# Reading a nanobody interface, change by change

The target is an ABM domain-containing protein from Rhodobacterales: MKYYVTTTWKHKNQIDRVKMENLLASYKGSNPSVIDTIWFKIDDYTHGAIVTFTSEEEYLKNKHLHQKVREESSKSEQVTMIREEVGNQIAVLSEL

The starting binder is a 112-residue nanobody: EVQLVESGGGLVQAGGSLRLSCVASGIDISHSALAWYRQPPGNERDWVATIIAIYNLYADSVKGRFTVSRDNAKNTLYLQMNSLEPEDTATYYCWDYSHEIWGQGTLVTVSS

A model of the two together, with the target as the first chain:
């Protein structure tokens, strides 16, 4: 059952779309337990993220790594997480 | 056969340098999250360094002295160890988070 991790991030500096796209691309293939990662702009200083995992078990297995990455990226990208919500999939319209 | 093979260990004097290699076969590690761990004699494995995406992460005890890198063309992970101390004596293992596989280890002995 797919597992969703949603977060919201506050930026010190105005969001640079090209920089964000390049950073996201650098993660491609790093963790096969991640089905997809979506970053979207909420306002000029705030972005949201949706990460889909193959299961809750796969998410929990490497949670320590995810936390270390968040600590380092928060420093280097000057961002702060302001919200996190997690849960198992209920339904996806395109699968119906 | 899928495996990770470490090499480059040996005996070195304190203050010296070594470069460890971890060569993968049967899997492509070019985009994997990869780590180095070490096990001092009679102790548990300790995390040393991780390479993931554009980030290189280090344990506080090795920061500034060790550098992790990879060569995708050779399917190889490296650990450059500088300013070695006797406390760095351990068997060093590579770990692939994506495939959940350990290498067999390579012994590093740092003499005072």
């Amino acid at each position: 059952m797919k597992y969703y991790v949603t977060t919201t991030w506050k930026h010190k500096n105005q969001i640079d779309r090209v920089k964000m796209e390049n950073l996201l691309a650098s993660y491609k293939g790093s963790n096969p337990s991640v089905i997809d990662t979506i970053w979207f702009k909420i306002d000029d200083y705030t972005h949201g993220a949706i990460v889909t995992f193959t299961s809750e078990e796969e998410y929990l297995k490497n949670k320590h790594l995810h936390q270390k990455v968040r600590e380092e990226s928060s420093k280097s990208e000057q961002v702060t997480m302001i919200r996190e919500e997690v849960g198992n999939q209920i339904a996806v319209l395109s699968e119906l | 056969e899928v495996q990770l093979v470490e090499s480059g260990g040996g005996l070195v004097q304190a203050g010296g340098s070594l470069r460890l290699s971890c060569v993968a076969s049967g899997i492509d590690i070019s985009h994997s999250a990869l780590a180095w761990y070490r096990q001092p004699p009679g102790n548990e494995r300790d995390w040393v360094a991780t390479i993931i995406a554009i980030y290189n992460l280090y344990a506080d005890s090795v920061k500034g002295r060790f550098t992790v890198s990879r060569d995708n063309a050779k399917n190889t992970l490296y650990l450059q160890m500088n300013s070695l101390e006797p406390e760095d004596t351990a068997t060093y293992y590579c770990w692939d988070y994506s495939h959940e596989i350990w290498g067999q280890g390579t012994l590093v002995t740092v003499s005072s």

Residues are numbered sequentially along each chain, not by an antibody scheme. The site comprises a target helix bearing L23, S26 and Y27, the loop from K28 to P32, and helical residues between E58 and E77. The binder's CDR2 lies against the helices, while CDR1 and CDR3 reach the loop. All structures and outcomes here are computed, and none has been confirmed by experiment.

## CDR2 and the target helices

The binder's I54 rests against target L23. How would I54F change the predicted interaction?

Result: It would weaken it greatly. The mutant has no reliable pose, perhaps because an aromatic ring is too bulky for this spot.

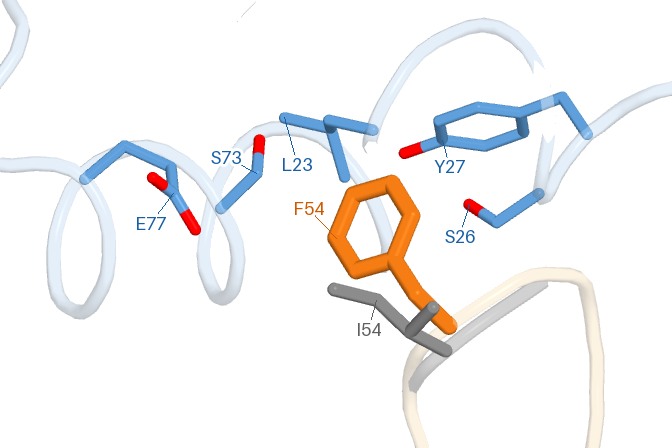
I54F overlaid on the earlier pose near target L23, S26 and Y27, with the old side chain gray, the new one orange and target residues blue. Dashes in these pictures mark polar contacts in a single prediction; the discussion ignores those that don't recur across predictions.

Y55, next along the binder, touches target L23, Y27, E72 and S73 and hydrogen-bonds to E77. Is the binder predicted to bind better with Y55I?

Result: No, far worse. The complex cannot be modelled with confidence. Isoleucine lacks both the broad ring and the hydroxyl, and either loss could matter.

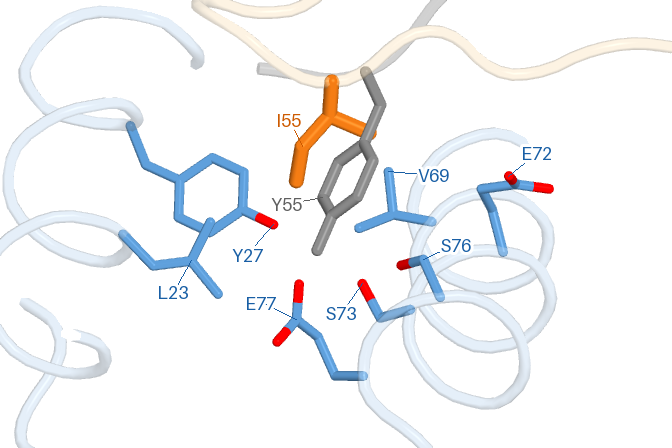
Y55I beside target L23, Y27, E72, S73 and E77.

The binder's T50 only grazes target L65. Does predicted binding rise after T50A?

Result: Yes, it rises, and this mutant becomes the running best. A50 makes no lasting target contact, but the interface shifts. Binder Y97 leaves target L65 and hydrogen-bonds to N31, while binder W47 picks up L65. Binder A33 loses its backbone hydrogen bond to target S30, Y55 loses target Y27, and binder K63 nears the like-charged target K75. The benefit seems indirect, with a smaller side chain perhaps letting its neighbours settle differently.

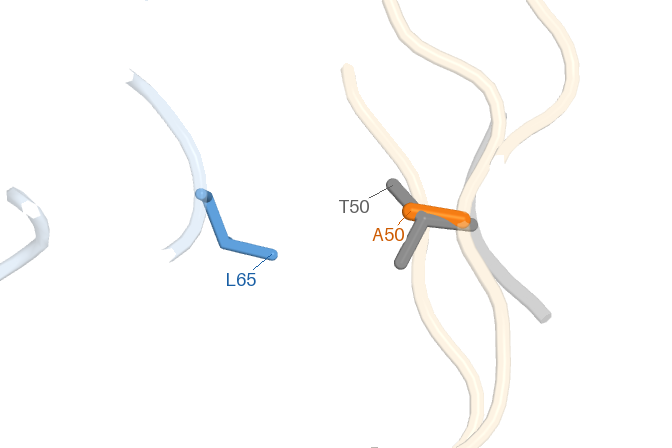
T50A beside target L65.

L57 of the binder lies against target K68, V69 and E72. Is L57T predicted to improve on the running best?

Result: No, it is a large step backward, with no dependable pose. Leucine can cover valine and the carbon stems of lysine and glutamate, which short, polar threonine probably cannot.

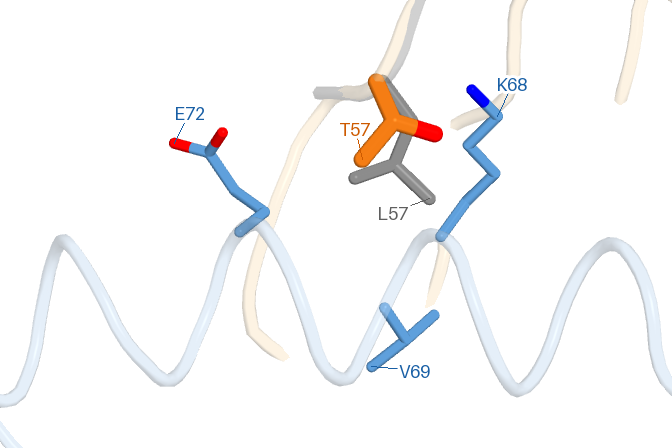
L57T overlaid on the earlier pose beside target K68, V69 and E72.

## In and around the target loop

In CDR3, Y97 touches target S30, N31, P32 and N62, with a hydrogen bond to N31. Binder S98 sits against target S30 and hydrogen-bonds to the backbone of G29 and S30. What would Y97F/S98A do to the predicted interaction?

Result: It would weaken it. F97 moves to target L65, and A98 only brushes G29 and P32. Removing two hydroxyls plausibly loosens the hold on the loop, though neither change can be blamed individually.

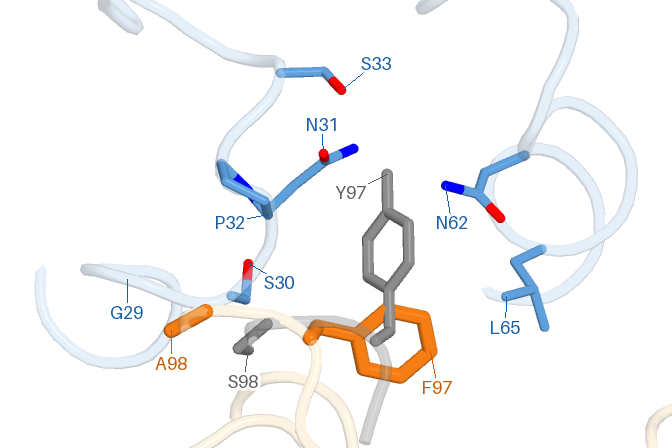
Y97F/S98A among target G29, S30, N31, P32 and L65.

Take binder S98 alone, with its bonds to the target backbone at G29 and S30. Is binding expected to be better with S98F?

Result: No, much worse, and the binder's placement becomes uncertain. Phenylalanine has no hydroxyl to offer and probably crowds the loop.

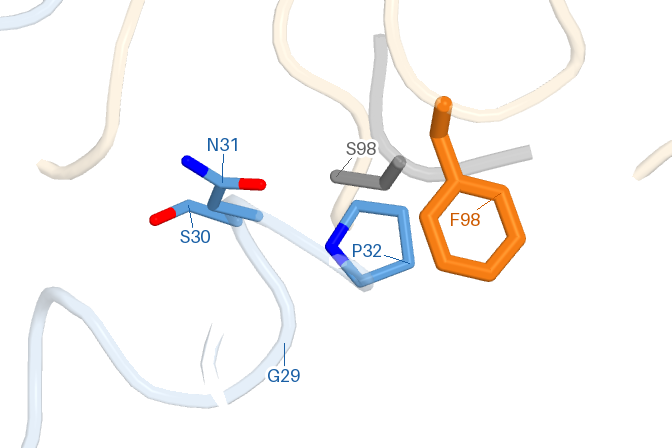
S98F beside target G29, S30, N31 and P32.

Back in CDR2, A53 nestles against target S26 and Y27. Does computed binding rise after A53V?

Result: No, it falls sharply, and no convincing complex emerges. Two extra methyl groups may be more than this close fit can hold.

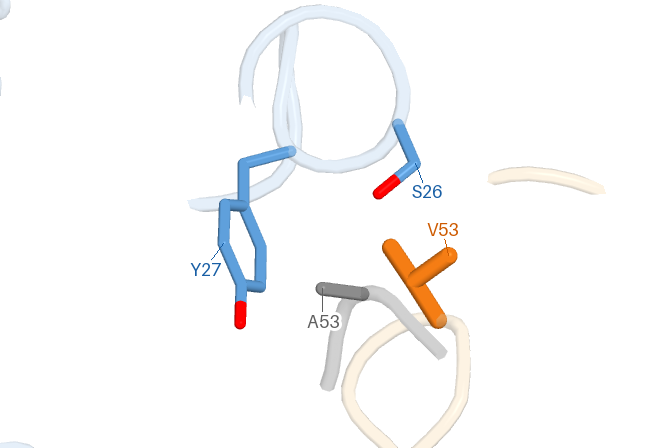
A53V beside target S26 and Y27.

H31, in CDR1, lightly touches target K28, G29 and S30. Would you expect H31L to be an improvement on the running best?

Result: No, it is a large predicted step backward. L31 only skims target K28. Binder Y97 loses target N31 and N62 and returns to L65, while binder I52 gains L65 and Y55 regains Y27. Histidine may help position the binder against the polar loop, though its own faint contacts hardly explain so large a loss.

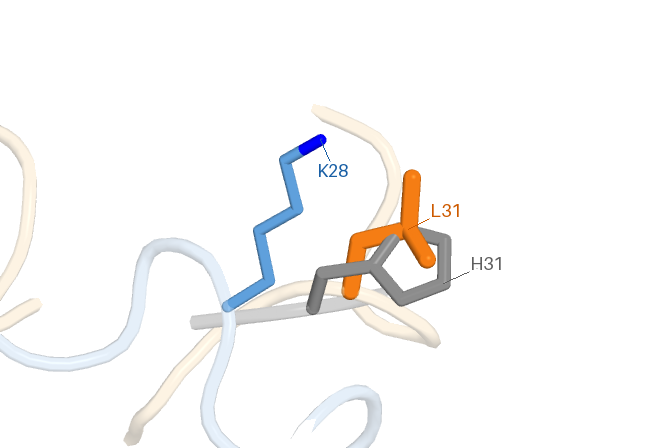
H31L beside target K28.

## Where CDR2 and CDR3 meet the target

Binder L57 covers target K68, V69 and E72, while Y97 touches S30, N31, P32 and N62. How would L57W/Y97Q alter the modelled interaction?

Result: It would weaken it severely, leaving no trustworthy pose. Tryptophan may be too large for the helix face, or glutamine may pack poorly at the loop. This mutant cannot separate the two.

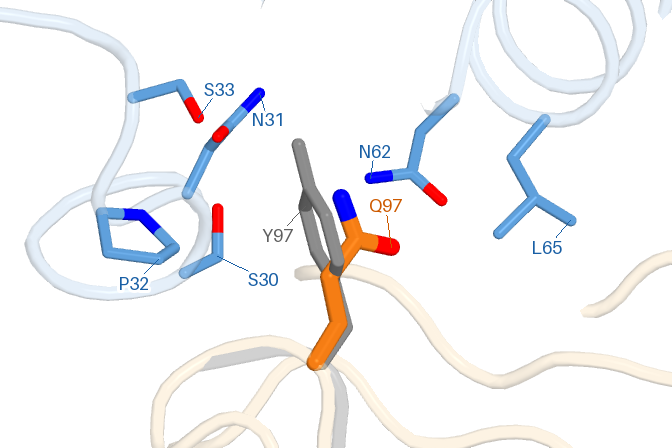
Y97Q overlaid on the earlier pose near target S30, N31, P32 and N62.

Return to binder I54 and its contact with target L23. Is the binder predicted to bind better with I54V?

Result: No, about the same, so the running best stands. V54 makes only glancing contact with target L23 and S26. The position apparently tolerates losing a carbon much better than gaining a ring.

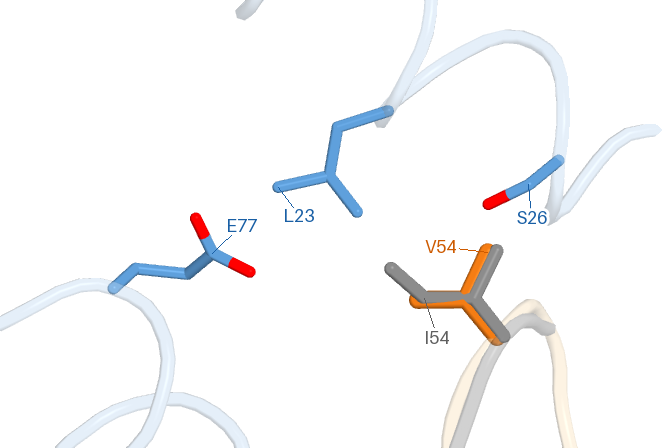
I54V beside target L23 and S26.

Binder I54 still touches target L23, and Y97 still spans S30, N31, P32 and N62, hydrogen-bonding to N31. Does predicted binding rise after I54V/Y97M?

Result: Yes, it rises greatly, and both changes join T50A in the running best. V54 again grazes target L23 and S26, M97 packs against N31, and binder I52 gains target L65. Since I54V alone makes little difference, Y97M is the likely source, at least alongside V54. Flexible methionine may fit better than a rigid ring, but its sparse contacts do not account for the size of the gain.

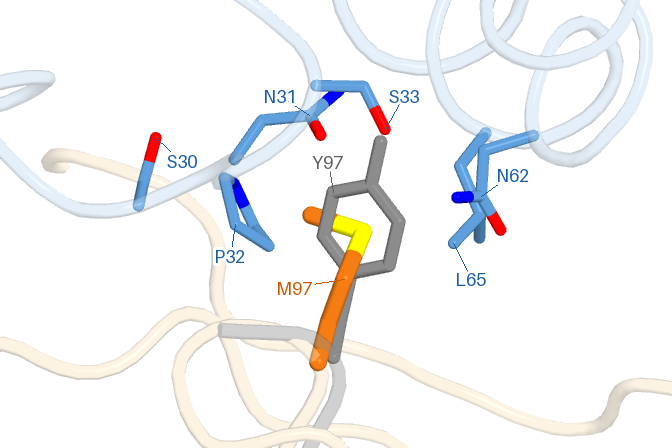
Y97M among target S30, N31, P32, N62 and L65.

In this new background, binder A53 still meets target S26 and Y27. Is A53V predicted to improve on the running best?

Result: No, it is a long step backward. V53 keeps both contacts, but binder Y55 loses target L23 and trades its hydrogen bond to E77 for one to S76. The added bulk seems to displace CDR2, which would also fit valine's earlier result.

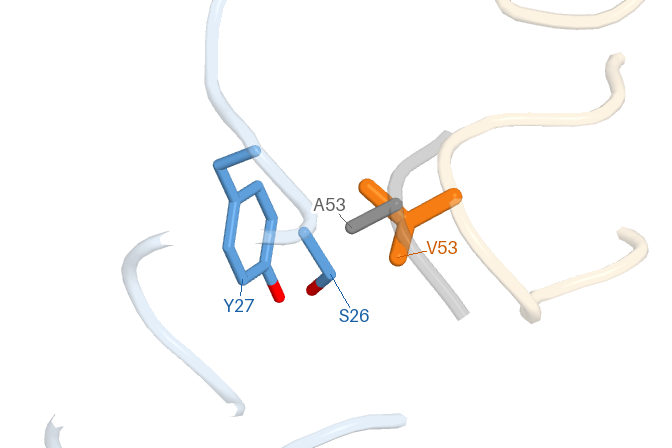
A53V beside target S26 and Y27.

The binder's M97 leans on target N31. How would M97A change the predicted interaction?

Result: It would weaken it greatly. A97 scarcely reaches target P32 and no longer packs against N31. Methionine's advantage therefore seems to involve filling space, beyond simply removing the tyrosine ring.

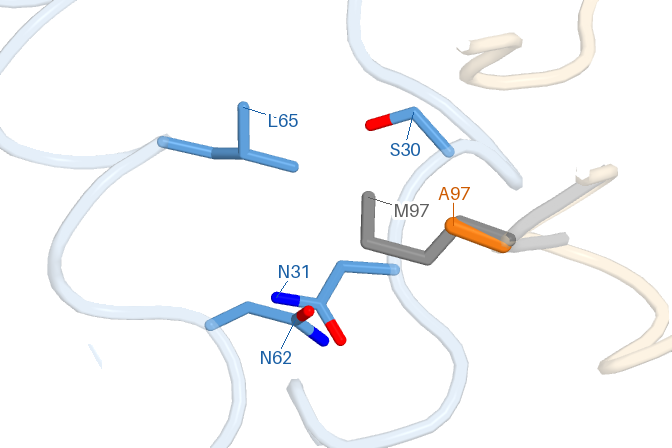
M97A near target S30, N31, N62 and L65.

## The helix around target V69, and nearby contacts

Binder L57 remains on target K68, V69 and E72. Is binding expected to be better with L57F?

Result: No, far worse, with no reliable pose. Phenylalanine is hydrophobic too, so the position probably needs leucine's size and shape as well as its nonpolar surface.

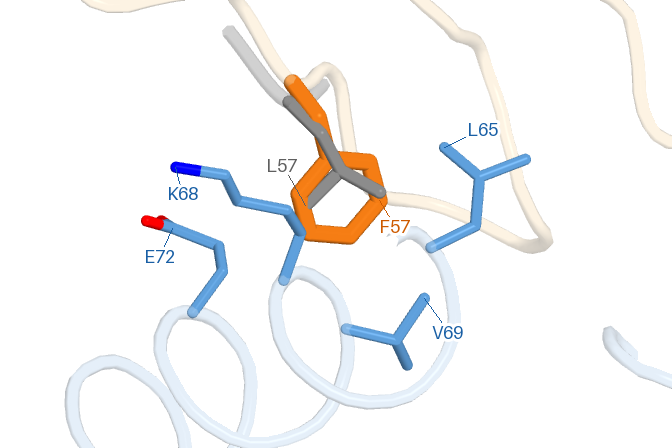
L57F beside target L65, K68, V69 and E72.

Consider that same leucine on the target helix together with binder S98, bonded to the backbone of target G29 and S30. Does computed binding rise after L57F/S98Y?

Result: No, it falls steeply, and the pose is again uncertain. L57F does this by itself, so we learn little about S98Y beyond its failure to rescue the mutant.

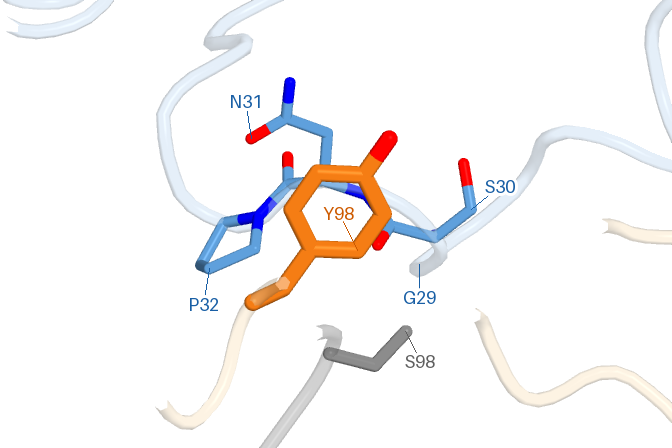
S98Y overlaid on the earlier pose beside target G29, S30, N31 and P32.

Binder I52 packs against target L65 and V69, and A53 against S26 and Y27. Is I52F/A53W predicted to be an improvement on the running best?

Result: No, it is a major step backward, without a credible complex. Crowding is a reasonable guess, since even valine seems too large at 53, but the share due to I52F is unknown.

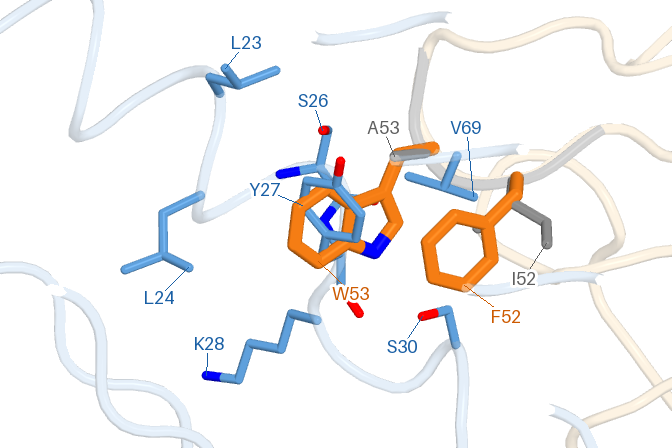
I52F/A53W overlaid on the earlier pose near target S26, Y27, S30 and V69.

Binder I52 covers target L65 and V69, while Y58 just brushes K68. What would I52T/Y58E do to the predicted interaction?

Result: It would weaken it greatly, and no pose can be trusted. Glutamate could in principle pair with the lysine, but threonine gives up hydrophobic surface, and losing the tyrosine may unsettle CDR2. Either change could be responsible.

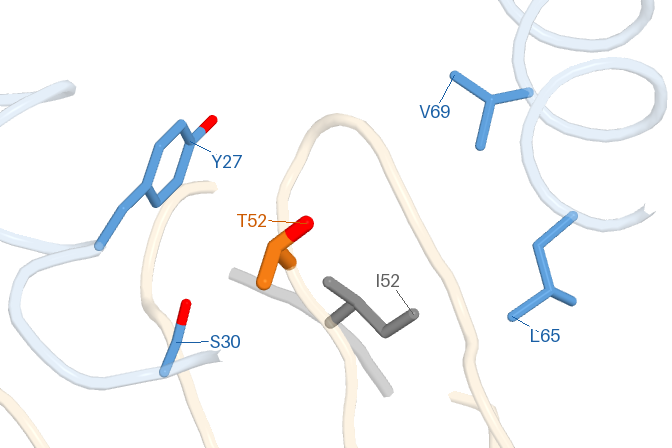
I52T near target Y27, S30, L65 and V69.

## What this target wants from a binder

The best design overall is T50A/I54V/Y97M, which has a confidently modelled interface and is predicted to bind far better than the start.

Its sequence is: EVQLVESGGGLVQAGGSLRLSCVASGIDISHSALAWYRQPPGNERDWVAAIIAVYNLYADSVKGRFTVSRDNAKNTLYLQMNSLEPEDTATYYCWDMSHEIWGQGTLVTVSS

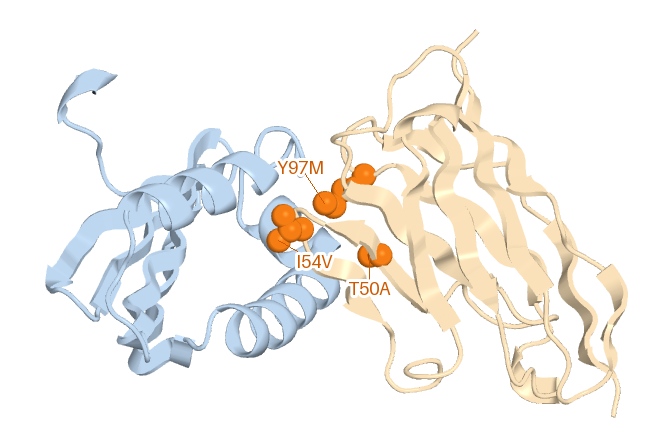
The whole final complex, with the target pale blue, the binder pale orange and the side chains that differ from the start as orange spheres.

On the helices, the predictions favor a closely fitted CDR2. Binder A53 stays tiny against target S26 and Y27, Y55 provides a ring for packing and a hydroxyl for target E77, and L57 covers target K68, V69 and E72. Binder I52 lies on target L65 and V69, although it is never changed alone. Alanine is preferred to threonine at binder position 50, and either valine or isoleucine serves at 54.

At the target loop, they favor methionine at binder position 97, a small hydrogen-bonding serine at 98, and histidine over leucine at 31. Untested contacts complete the modelled interface: binder W47 packs against target H64, L65 and K68, binder Y37 hydrogen-bonds to H64, and binder D60 and E100 form salt bridges with target K68 and K61, respectively.

The predictions disfavor aromatic rings at binder positions 54, 57 and 98, extra bulk at 53, and trimming Y55, L57 or M97 to smaller side chains. At this site, a side chain's fit appears to matter more than added hydrophobic bulk.